# Fitting a minibinder to the charged and oily surfaces of an AAA+ ATPase domain protein

How can one small protein complement a site where acidic and basic side chains crowd together beside a hydrophobic patch? Burying a charge costs energy unless a partner replaces the surrounding water, while nonpolar surfaces call for matching shape. Our target, an AAA+ ATPase domain-containing protein from Liliopsida, poses both problems to a 79-residue helical minibinder.

Target sequence: MADEQLAPPVVVAMKGHPGSGKSTAARAIAAALRCPLLDKDDVRDCTLALETVAASGALNELSYAVLWRVAERQVQLGLSVVIDSPLSHRAHLDALTRLPGAVVVIVECHPGDKEEWRRRLEKRGAAVANGGGGDGWHKPKTWADLQRLVEGYQGCTDYEIGDVPRIVVDTTDPTVDAEAIAAKVVGFIRSHLACGQ

Starting binder: SEDEKKMEAFKSAAKRFREKYKDKMDEFKKDKALFREKFEDFMQKELRKTGLFRASEVDDFLDYLFDNGLYDFFMDLLN

Predicted structure:
């Protein structure tokens, strides 16, 4: 019986801000594919002991370098892999697409309120212009609100992806089962591979 | 709430950054790479001490801030 291993191996690159349910989706996809999950957060945590001798920015760059190197090994062994990182720069995508022998697929996790959040920013801008800068509008009260304000401002993750296959999922809807999201993603991947073969 | 505690910790750390580097703020306006280096290092260490933040969480936020040139917007927001 052939197992569920994909051929060629697929790099499943998660994309989305840290409140988007990305990690929950990443775990479910890796479980459904029965493949390794590489988590940038885990690697960065391992670097904490070095903060006395290295700058935080250097440790962050090291974390990505480790992530890419381990991913390359999995692909060389014919294994698919799920990469749980923000994928916030084109250079991150480029690092993955340069891996020989792999197909890269992007799974983009939308925060549930991204469009509503953008509309609220436009309304706040108009209110500020009218001299009505209320405390609640201009001063985020929670860490999540600050993150959404900064991360959604000017669409910083909207770089060109070219022909890389991409599926968008809503991982913040509490009525949506993570296993159902994973099944949808796996189906997308298999359809793409079938068409490209 | 935990999320409100994280926000207050972030504001407090940012205030301490401004106090520590108050004599360098004009230099930071002229050298954004130096500002990024000092701010990232300071904030990561201060926020990790609180036990409220995972290191990668702070990395992600600060990357968005600096990669999109939003540091002036952010600094205004904290004032």
């Amino acid at each position: 019986m052939a197992d569920e291993q994909l051929a060629p191996p697929v790099v499943v690159a998660m994309k989305g801000h840290p409140g988007s349910g990305k990690s929950t989706a990443a775990r479910a996809i890796a479980a459904a594919l029965r493949c390794p999950l590489l988590d940038k957060d885990d690697v960065r945590d391992c670097t904490l002991a070095l903060e006395t001798v290295a700058a935080s920015g250097a440790l962050n760059e090291l974390s990505y370098a480790v992530l890419w190197r381990v991913a390359e090994r999995q692909v060389q062994l014919g294994l698919s892999v799920v990469i749980d990182s923000p994928l916030s720069h084109r250079a991150h995508l480029d690092a993955l697409t340069r891996l020989p022998g792999a197909v890269v697929v992007i799974v983009e996790c939308h925060p549930g309120d991204k469009e509503e959040w953008r509309r609220r920013l436009e309304k706040r801008g108009a209110a500020v212009a009218n001299g009505g800068g209320g405390d609640g509008w201009h001063k985020p009260k929670t860490w999540a609100d600050l993150q959404r304000l900064v991360e959604g401002y000017q669409g910083c993750t909207d770089y060109e992806i070219g022909d890389v296959p991409r599926i968008v999922v809503d991982t913040t809807d509490p009525t949506v089962d993570a296993e159902a999201i994973a099944a949808k993603v796996v189906g997308f991947i298999r359809s793409h591979l079938a068409c490209g073969q | 709430s935990e999320d409100e505690k994280k926000m207050e910790a972030f504001k407090s750390a940012a205030k301490r950054f401004r106090e520590k580097y108050k004599d360098k703020m004009d230099e930071f306006k002229k050298d954004k790479a130096l500002f990024r280096e000092k701010f990232e290092d300071f904030m990561q260490k201060e926020l990790r001490k609180t036990g409220l933040f995972r290191a990668s969480e702070v990395d992600d936020f600060l990357d968005y801030l600096f990669d999109n040139g939003l540091y002036d917007f952010f600094m205004d927001l904290l004032n």

Every structure and every change in binding here is predicted, not measured. Each variant is compared with its parent, the best design so far.

At the start, binder helix 1 lies against target Trp143 and Leu146. Helix 4 runs from the target's charged Lys40, Asp41 and Arg44 toward its Val150, and helix 5 meets target Tyr153.

## The hydrophobic patch

The predicted effect of K11Y+E57M on binding is strongly unfavorable. In the parent, Lys11 on helix 1 only grazes target Pro140, while Glu57 on helix 4 rests against target Trp143 and hydrogen-bonds to it. Methionine is a poor substitute for that acceptor, but the variant has no reliable bound model, and neither mutation can be blamed alone.

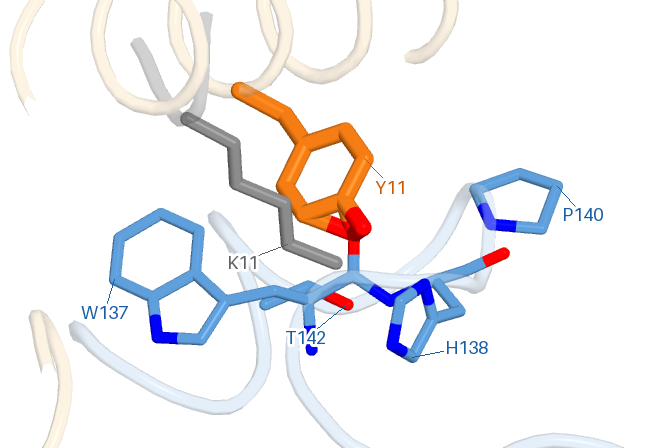
K11Y beside target Trp137, His138, Pro140 and Thr142, with the old side chain gray, the new one orange and target residues blue. Each close-up shows one of several predicted models, with close polar atoms joined by dashes; only those that persist from model to model count as bonds in the text.

Set against the parent, F10N+L70H is predicted to bind worse. Binder Phe10 on helix 1 covers target Trp143 and Leu146, and Leu70 on helix 5 covers target Val150 and Tyr153. Polar replacements plausibly suit these oily surfaces less well, although the variant cannot be placed with confidence.

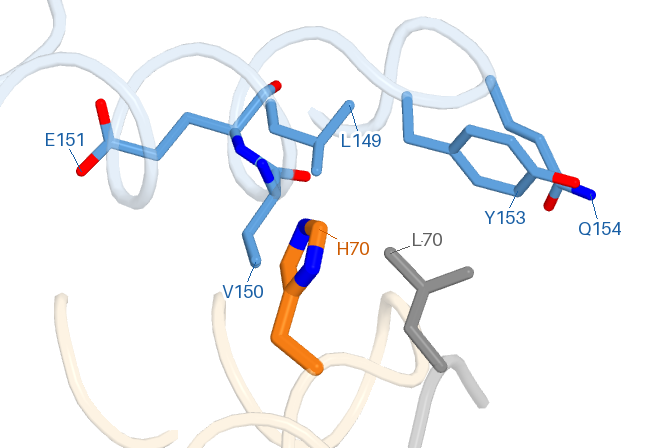
L70H, laid onto the parent's pose, near target Leu149, Val150 and Tyr153.

For Y64A+L77I, the computed comparison comes out worse. Binder Tyr64 on helix 4 lies against target Val150, Glu151 and Thr157, whereas Leu77 on helix 5 hardly reaches target His138. Alanine gives up the ring and offers no polar group in return. With two mutations and no dependable pose, the cause stays open.

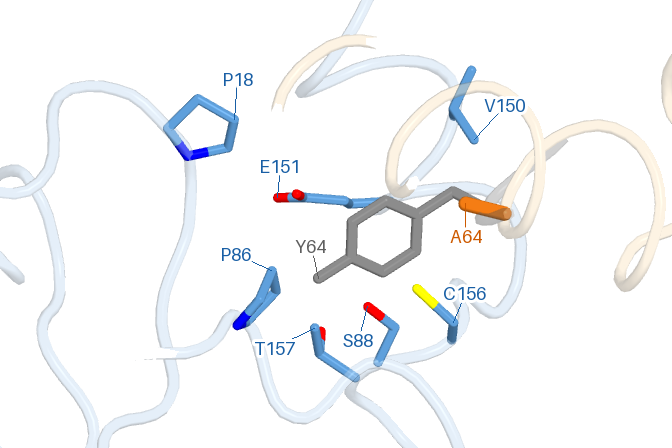
Y64A with target Pro18, Val150, Glu151, Cys156 and Thr157.

## The charged cluster and the rim

With D59K, the binder likely ranks below its parent. Asp59 on helix 4 forms a salt bridge with target Arg44 and touches target Asn60. No trustworthy pose emerges for the lysine, but reversing the charge presumably turns attraction into repulsion.

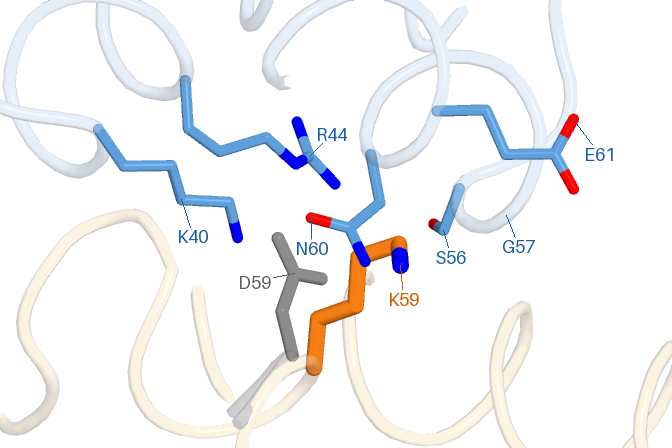
D59K, laid onto the parent's pose, near target Lys40, Arg44 and Asn60.

N68L+L77M is classed as roughly neutral for predicted affinity. On helix 5, position 68 trades target Cys156 for Val150 and Gln154, and Met77 reaches target Trp137. Elsewhere, binder Lys11 gains a hydrogen bond to the backbone of target His138, while binder Leu70 leaves target Val150. Gains and losses may cancel, and the starting design remains the parent.

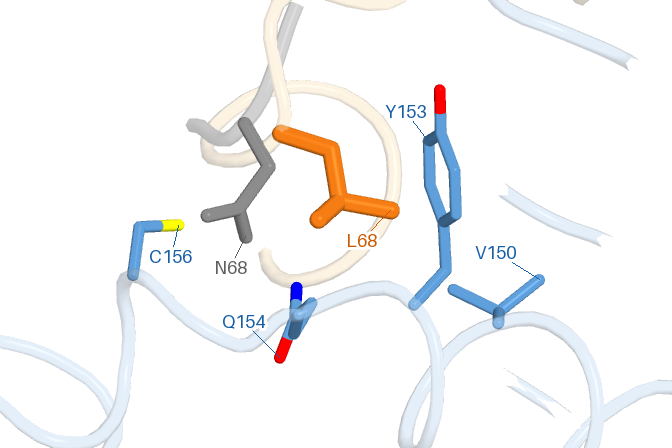
N68L among target Val150, Tyr153, Gln154 and Cys156.

E37D is flagged in the prediction as probably tighter than the parent. Neither glutamate nor the shorter aspartate at this helix 3 position keeps a steady contact with the target. Binder Asp41 gains a hydrogen bond to target Ser56, while binder Ser56 loses one to target Lys40. These contacts do not explain the improvement. E37D is carried forward.

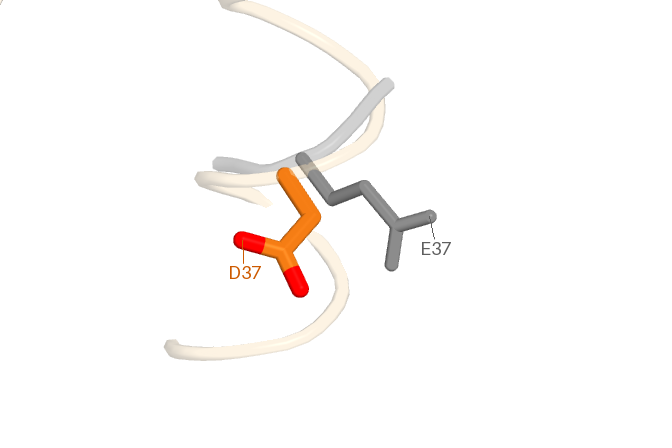
E37D, with no target residue close enough to draw.

The computed effect of M7Y+N68D is strongly favorable. Met7 on helix 1 lies along target Lys141, Thr142, Trp143 and Leu146. Tyrosine keeps all of these but Trp143, and adds both packing against target Pro140 and a hydrogen bond to its backbone. Binder Asn68 hydrogen-bonds to the backbone of target Gly155 and Cys156 in the parent, whereas Asp68 only brushes target Gln154. Nearby, binder Tyr64 gains a backbone-to-backbone hydrogen bond with target Cys156.

A ring at position 7 that both packs and hydrogen-bonds is an appealing explanation, but neither mutation is tested alone. Both join E37D in the new parent.

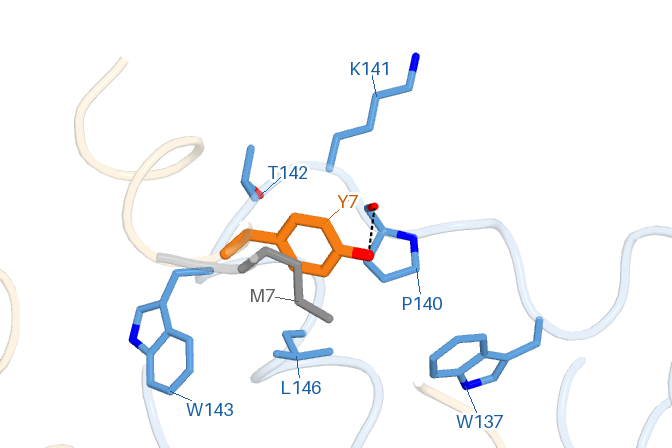
M7Y with target Pro140, Lys141, Thr142, Trp143 and Leu146.

## Helix 4 and its neighbors

Compared with this parent, D59S+F61H is predicted to bind far worse. Binder Asp59 bridges target Lys40 and Arg44, which the neutral serine scarcely reaches. Phe61, also on helix 4, sits among target Trp143, Leu146, Gln147 and Val150, and the more polar histidine loses the leucine and valine. The pair probably weakens charge pairing and hydrophobic packing together.

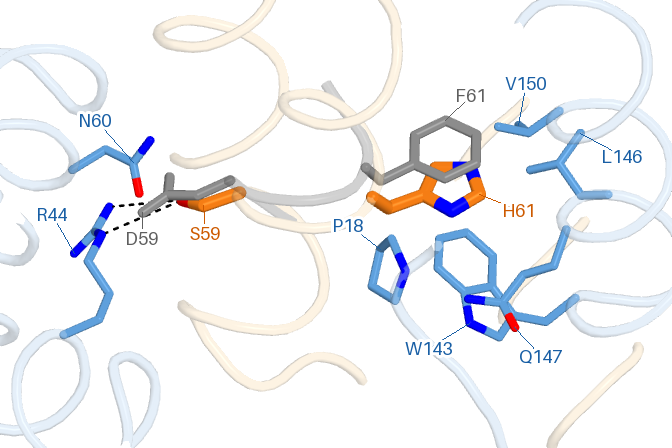
D59S+F61H with target Arg44, Asn60, Trp143, Leu146, Gln147 and Val150.

For R54H+F61W, the prediction comes out far worse. Arg54, in the loop before helix 4, forms salt bridges with target Asp41, Asp42 and Asp45. Histidine, shorter and mostly uncharged, manages only contact with the first and a hydrogen bond to the last. Binder Trp61 retains just Val150 of phenylalanine's four target partners. The pose shifts and binder Asp3 loses target Thr142 and Trp143, so the damage appears to spread beyond the mutated sites.

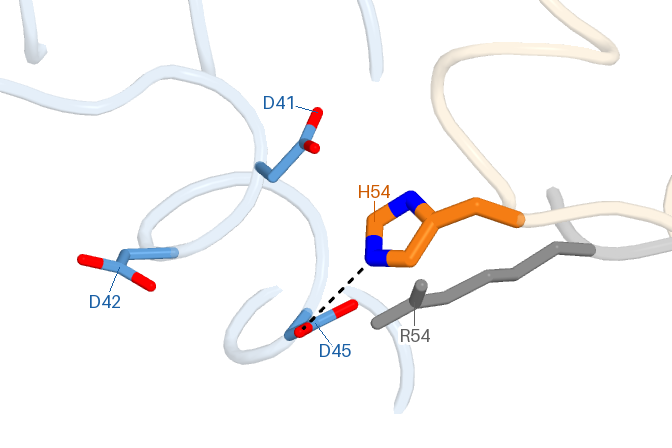
R54H facing target Asp41, Asp42 and Asp45.

With Q44W+G69L, the binder is expected to rank far below the parent. Gln44 on helix 3 touches target Ser56, and tryptophan adds target Arg44, Leu48 and Glu51. On helix 5, Leu69 settles against target Tyr153, which glycine only skims, while binder Asp72 and Asp76 lose that ring. Added bulk may displace more useful interactions than it creates.

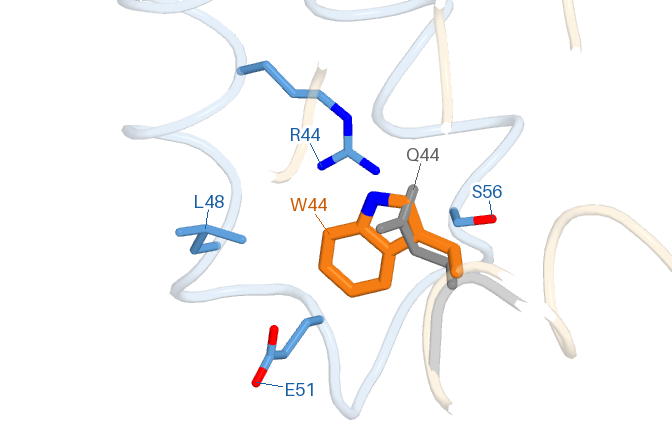
Q44W with target Arg44, Leu48, Glu51 and Ser56.

K6Y+D60Q is classed as sharply reducing predicted affinity. Lys6 on helix 1 lies against target Trp143, whereas tyrosine finds no stable partner. Asp60 on helix 4 sits near the like charge of target Asp41, but it also pairs with target Lys40. Glutamine removes both interactions, touching target Pro86 and Tyr153 in a shifted pose that separates binder Asp3 from target Trp143. The salt bridge may outweigh the repulsion, though K6Y could equally be responsible.

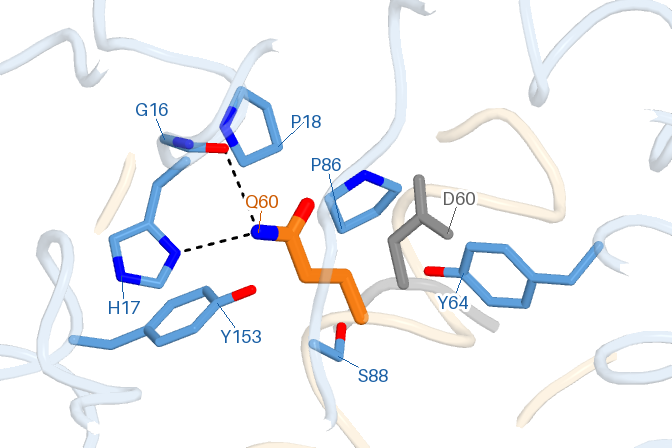
D60Q near target Pro18, Pro86, Ser88 and Tyr153.

Q44F is flagged in the prediction as probably much looser than the parent. The ring keeps target Ser56 and adds target Arg44 and Leu48. However, binder Arg48 loses its contact with target Leu48 and its salt bridge to target Glu51, and binder Arg54 loses its bridge to target Asp42. This single mutation suggests that a large aromatic group at position 44 disturbs the surrounding fit, which agrees with the tryptophan variant.

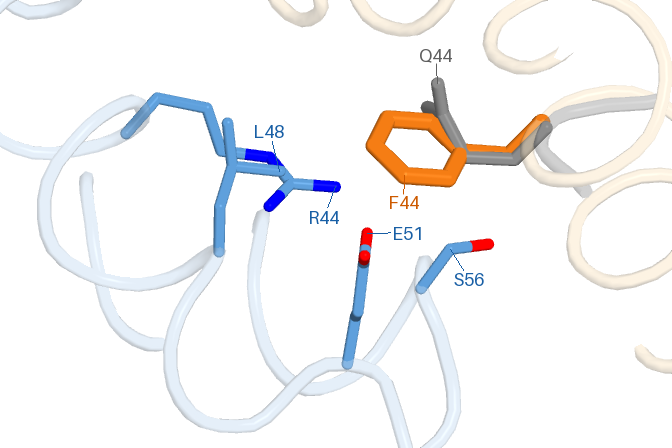
Q44F with target Arg44, Leu48, Glu51 and Ser56.

The modelled effect of E57K+D63P is strongly unfavorable. Binder Lys57 gains a salt bridge with target Asp41 but gives up glutamate's hydrogen bond to target Trp143. Binder Pro63 loses aspartate's hydrogen bond to target Asn60, and the neighboring Tyr64 loses its backbone bond to target Cys156. Proline has no amide hydrogen and may distort helix 4, although its share of the loss is unknown.

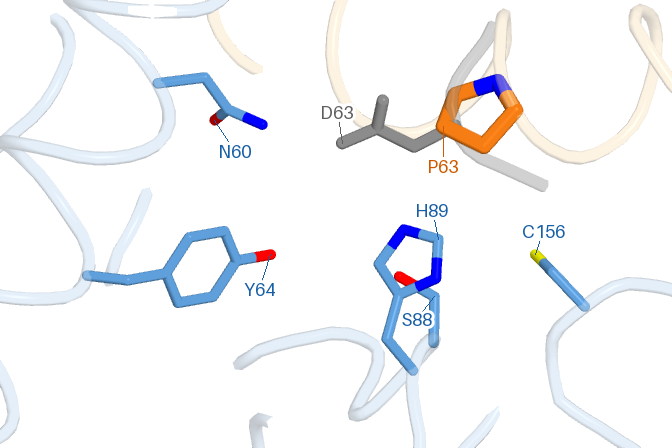
D63P near target Asn60, His89 and Cys156.

Weighed against the parent, D60I+F73Y is predicted to bind far worse. Binder Ile60 still touches target Pro86 but cannot pair with target Lys40. Phe73 on helix 5 contacts target Leu146, Val150 and Tyr153, while tyrosine moves to target Val128 and Leu149. Both variants that neutralize position 60 fare badly, which hints that its charge matters, but each carries a second mutation.

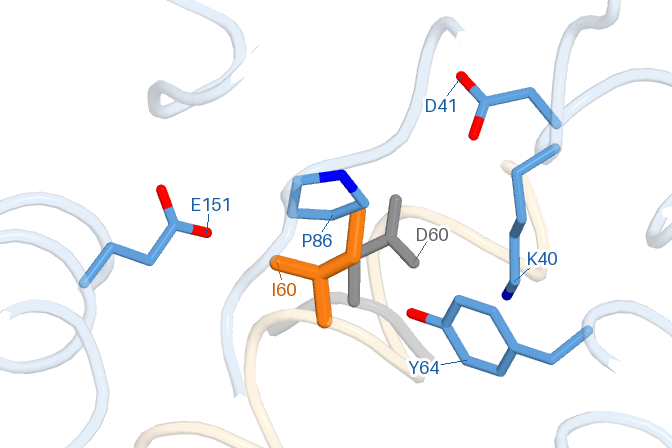
D60I with target Lys40, Asp41 and Pro86.

## The flanks of the hydrophobic patch

For K6A+G69A, computed binding comes out far worse. Binder Ala6 still touches target Trp143, and Ala69 has no lasting contact where glycine had only faint ones. Elsewhere, binder Glu57, Asp63 and Tyr64 lose hydrogen bonds to target Trp143, Asn60 and Cys156, respectively, although other bonds form. Glycine may permit a backbone shape that alanine and leucine resist, but the local contacts do not explain so large a drop.

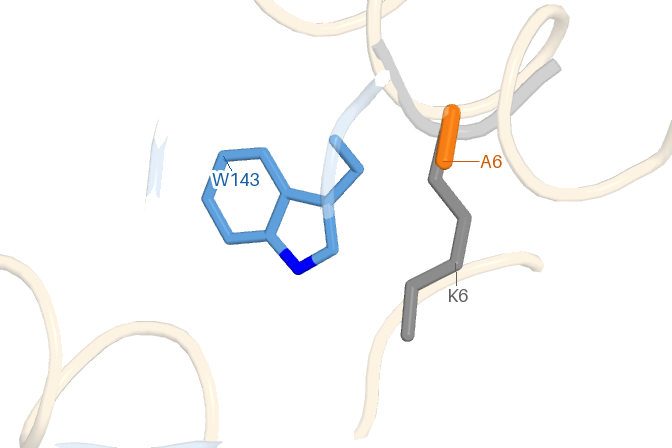
K6A beside target Trp143.

With Y64T+F66D, the binder likely ranks above the parent. Binder Thr64 sheds most of tyrosine's broad packing, yet keeps target Thr157 and the backbone bond to target Cys156. In the following loop, Asp66 gives up phenylalanine's contacts with target Gly155 and Cys156, retains the backbone bond to target Gln154 and adds another hydrogen bond to that residue. Binder Asp63 also gains contact with target His89. Small polar side chains seem to suit this target loop, at least as a pair, and both are kept.

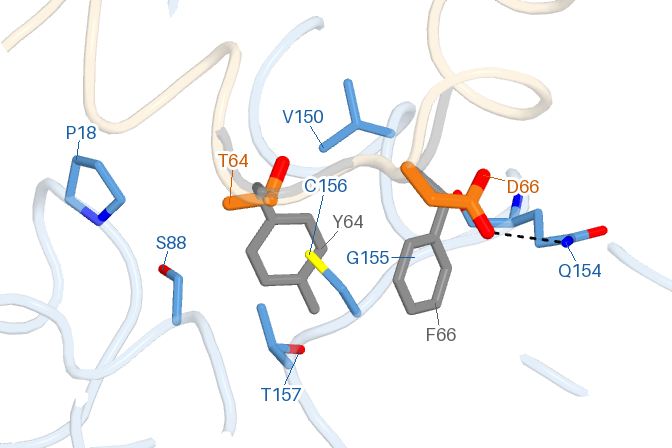
Y64T+F66D with target Gln154, Gly155, Cys156 and Thr157.

## The interface as a whole

The best design overall carries M7Y+E37D+Y64T+F66D+N68D. It is predicted to bind far better than the start, with a confidently modelled interface.

Final binder: SEDEKKYEAFKSAAKRFREKYKDKMDEFKKDKALFRDKFEDFMQKELRKTGLFRASEVDDFLDTLDDDGLYDFFMDLLN

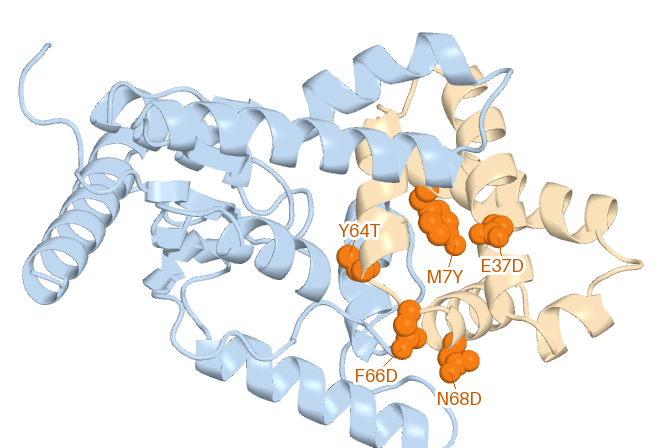
The final complex, with the target pale blue, the binder pale orange and side chains that differ from the start as orange spheres.

Over the target's Trp143, Leu146, Val150 and Tyr153, the predictions favor nonpolar cover from binder Phe10, Phe61, Leu65 and Phe73. At the edge of that patch, binder Tyr7 hydrogen-bonds to the backbone of target Pro140, while binder Asp3, Lys6 and Glu57 meet target Trp143.

At the charged cluster, they favor complementary charges: binder Arg54 against the three target aspartates, binder Asp59 against target Lys40 and Arg44, binder Asp60 against target Lys40, and binder Arg48 against target Glu51. Along the target loop from Gln154 to Thr157, they favor backbone hydrogen bonds from small polar residues at binder positions 64 and 66.

The clearest things to avoid in the binder are a positive charge at 59 and an aromatic ring at 44. Paired mutations also caution against polar residues in the hydrophobic cover, an uncharged position 60, proline at 63 and replacement of Phe61 or Gly69. In these predictions, an added contact is no guarantee of tighter binding, especially when neighboring interactions are lost.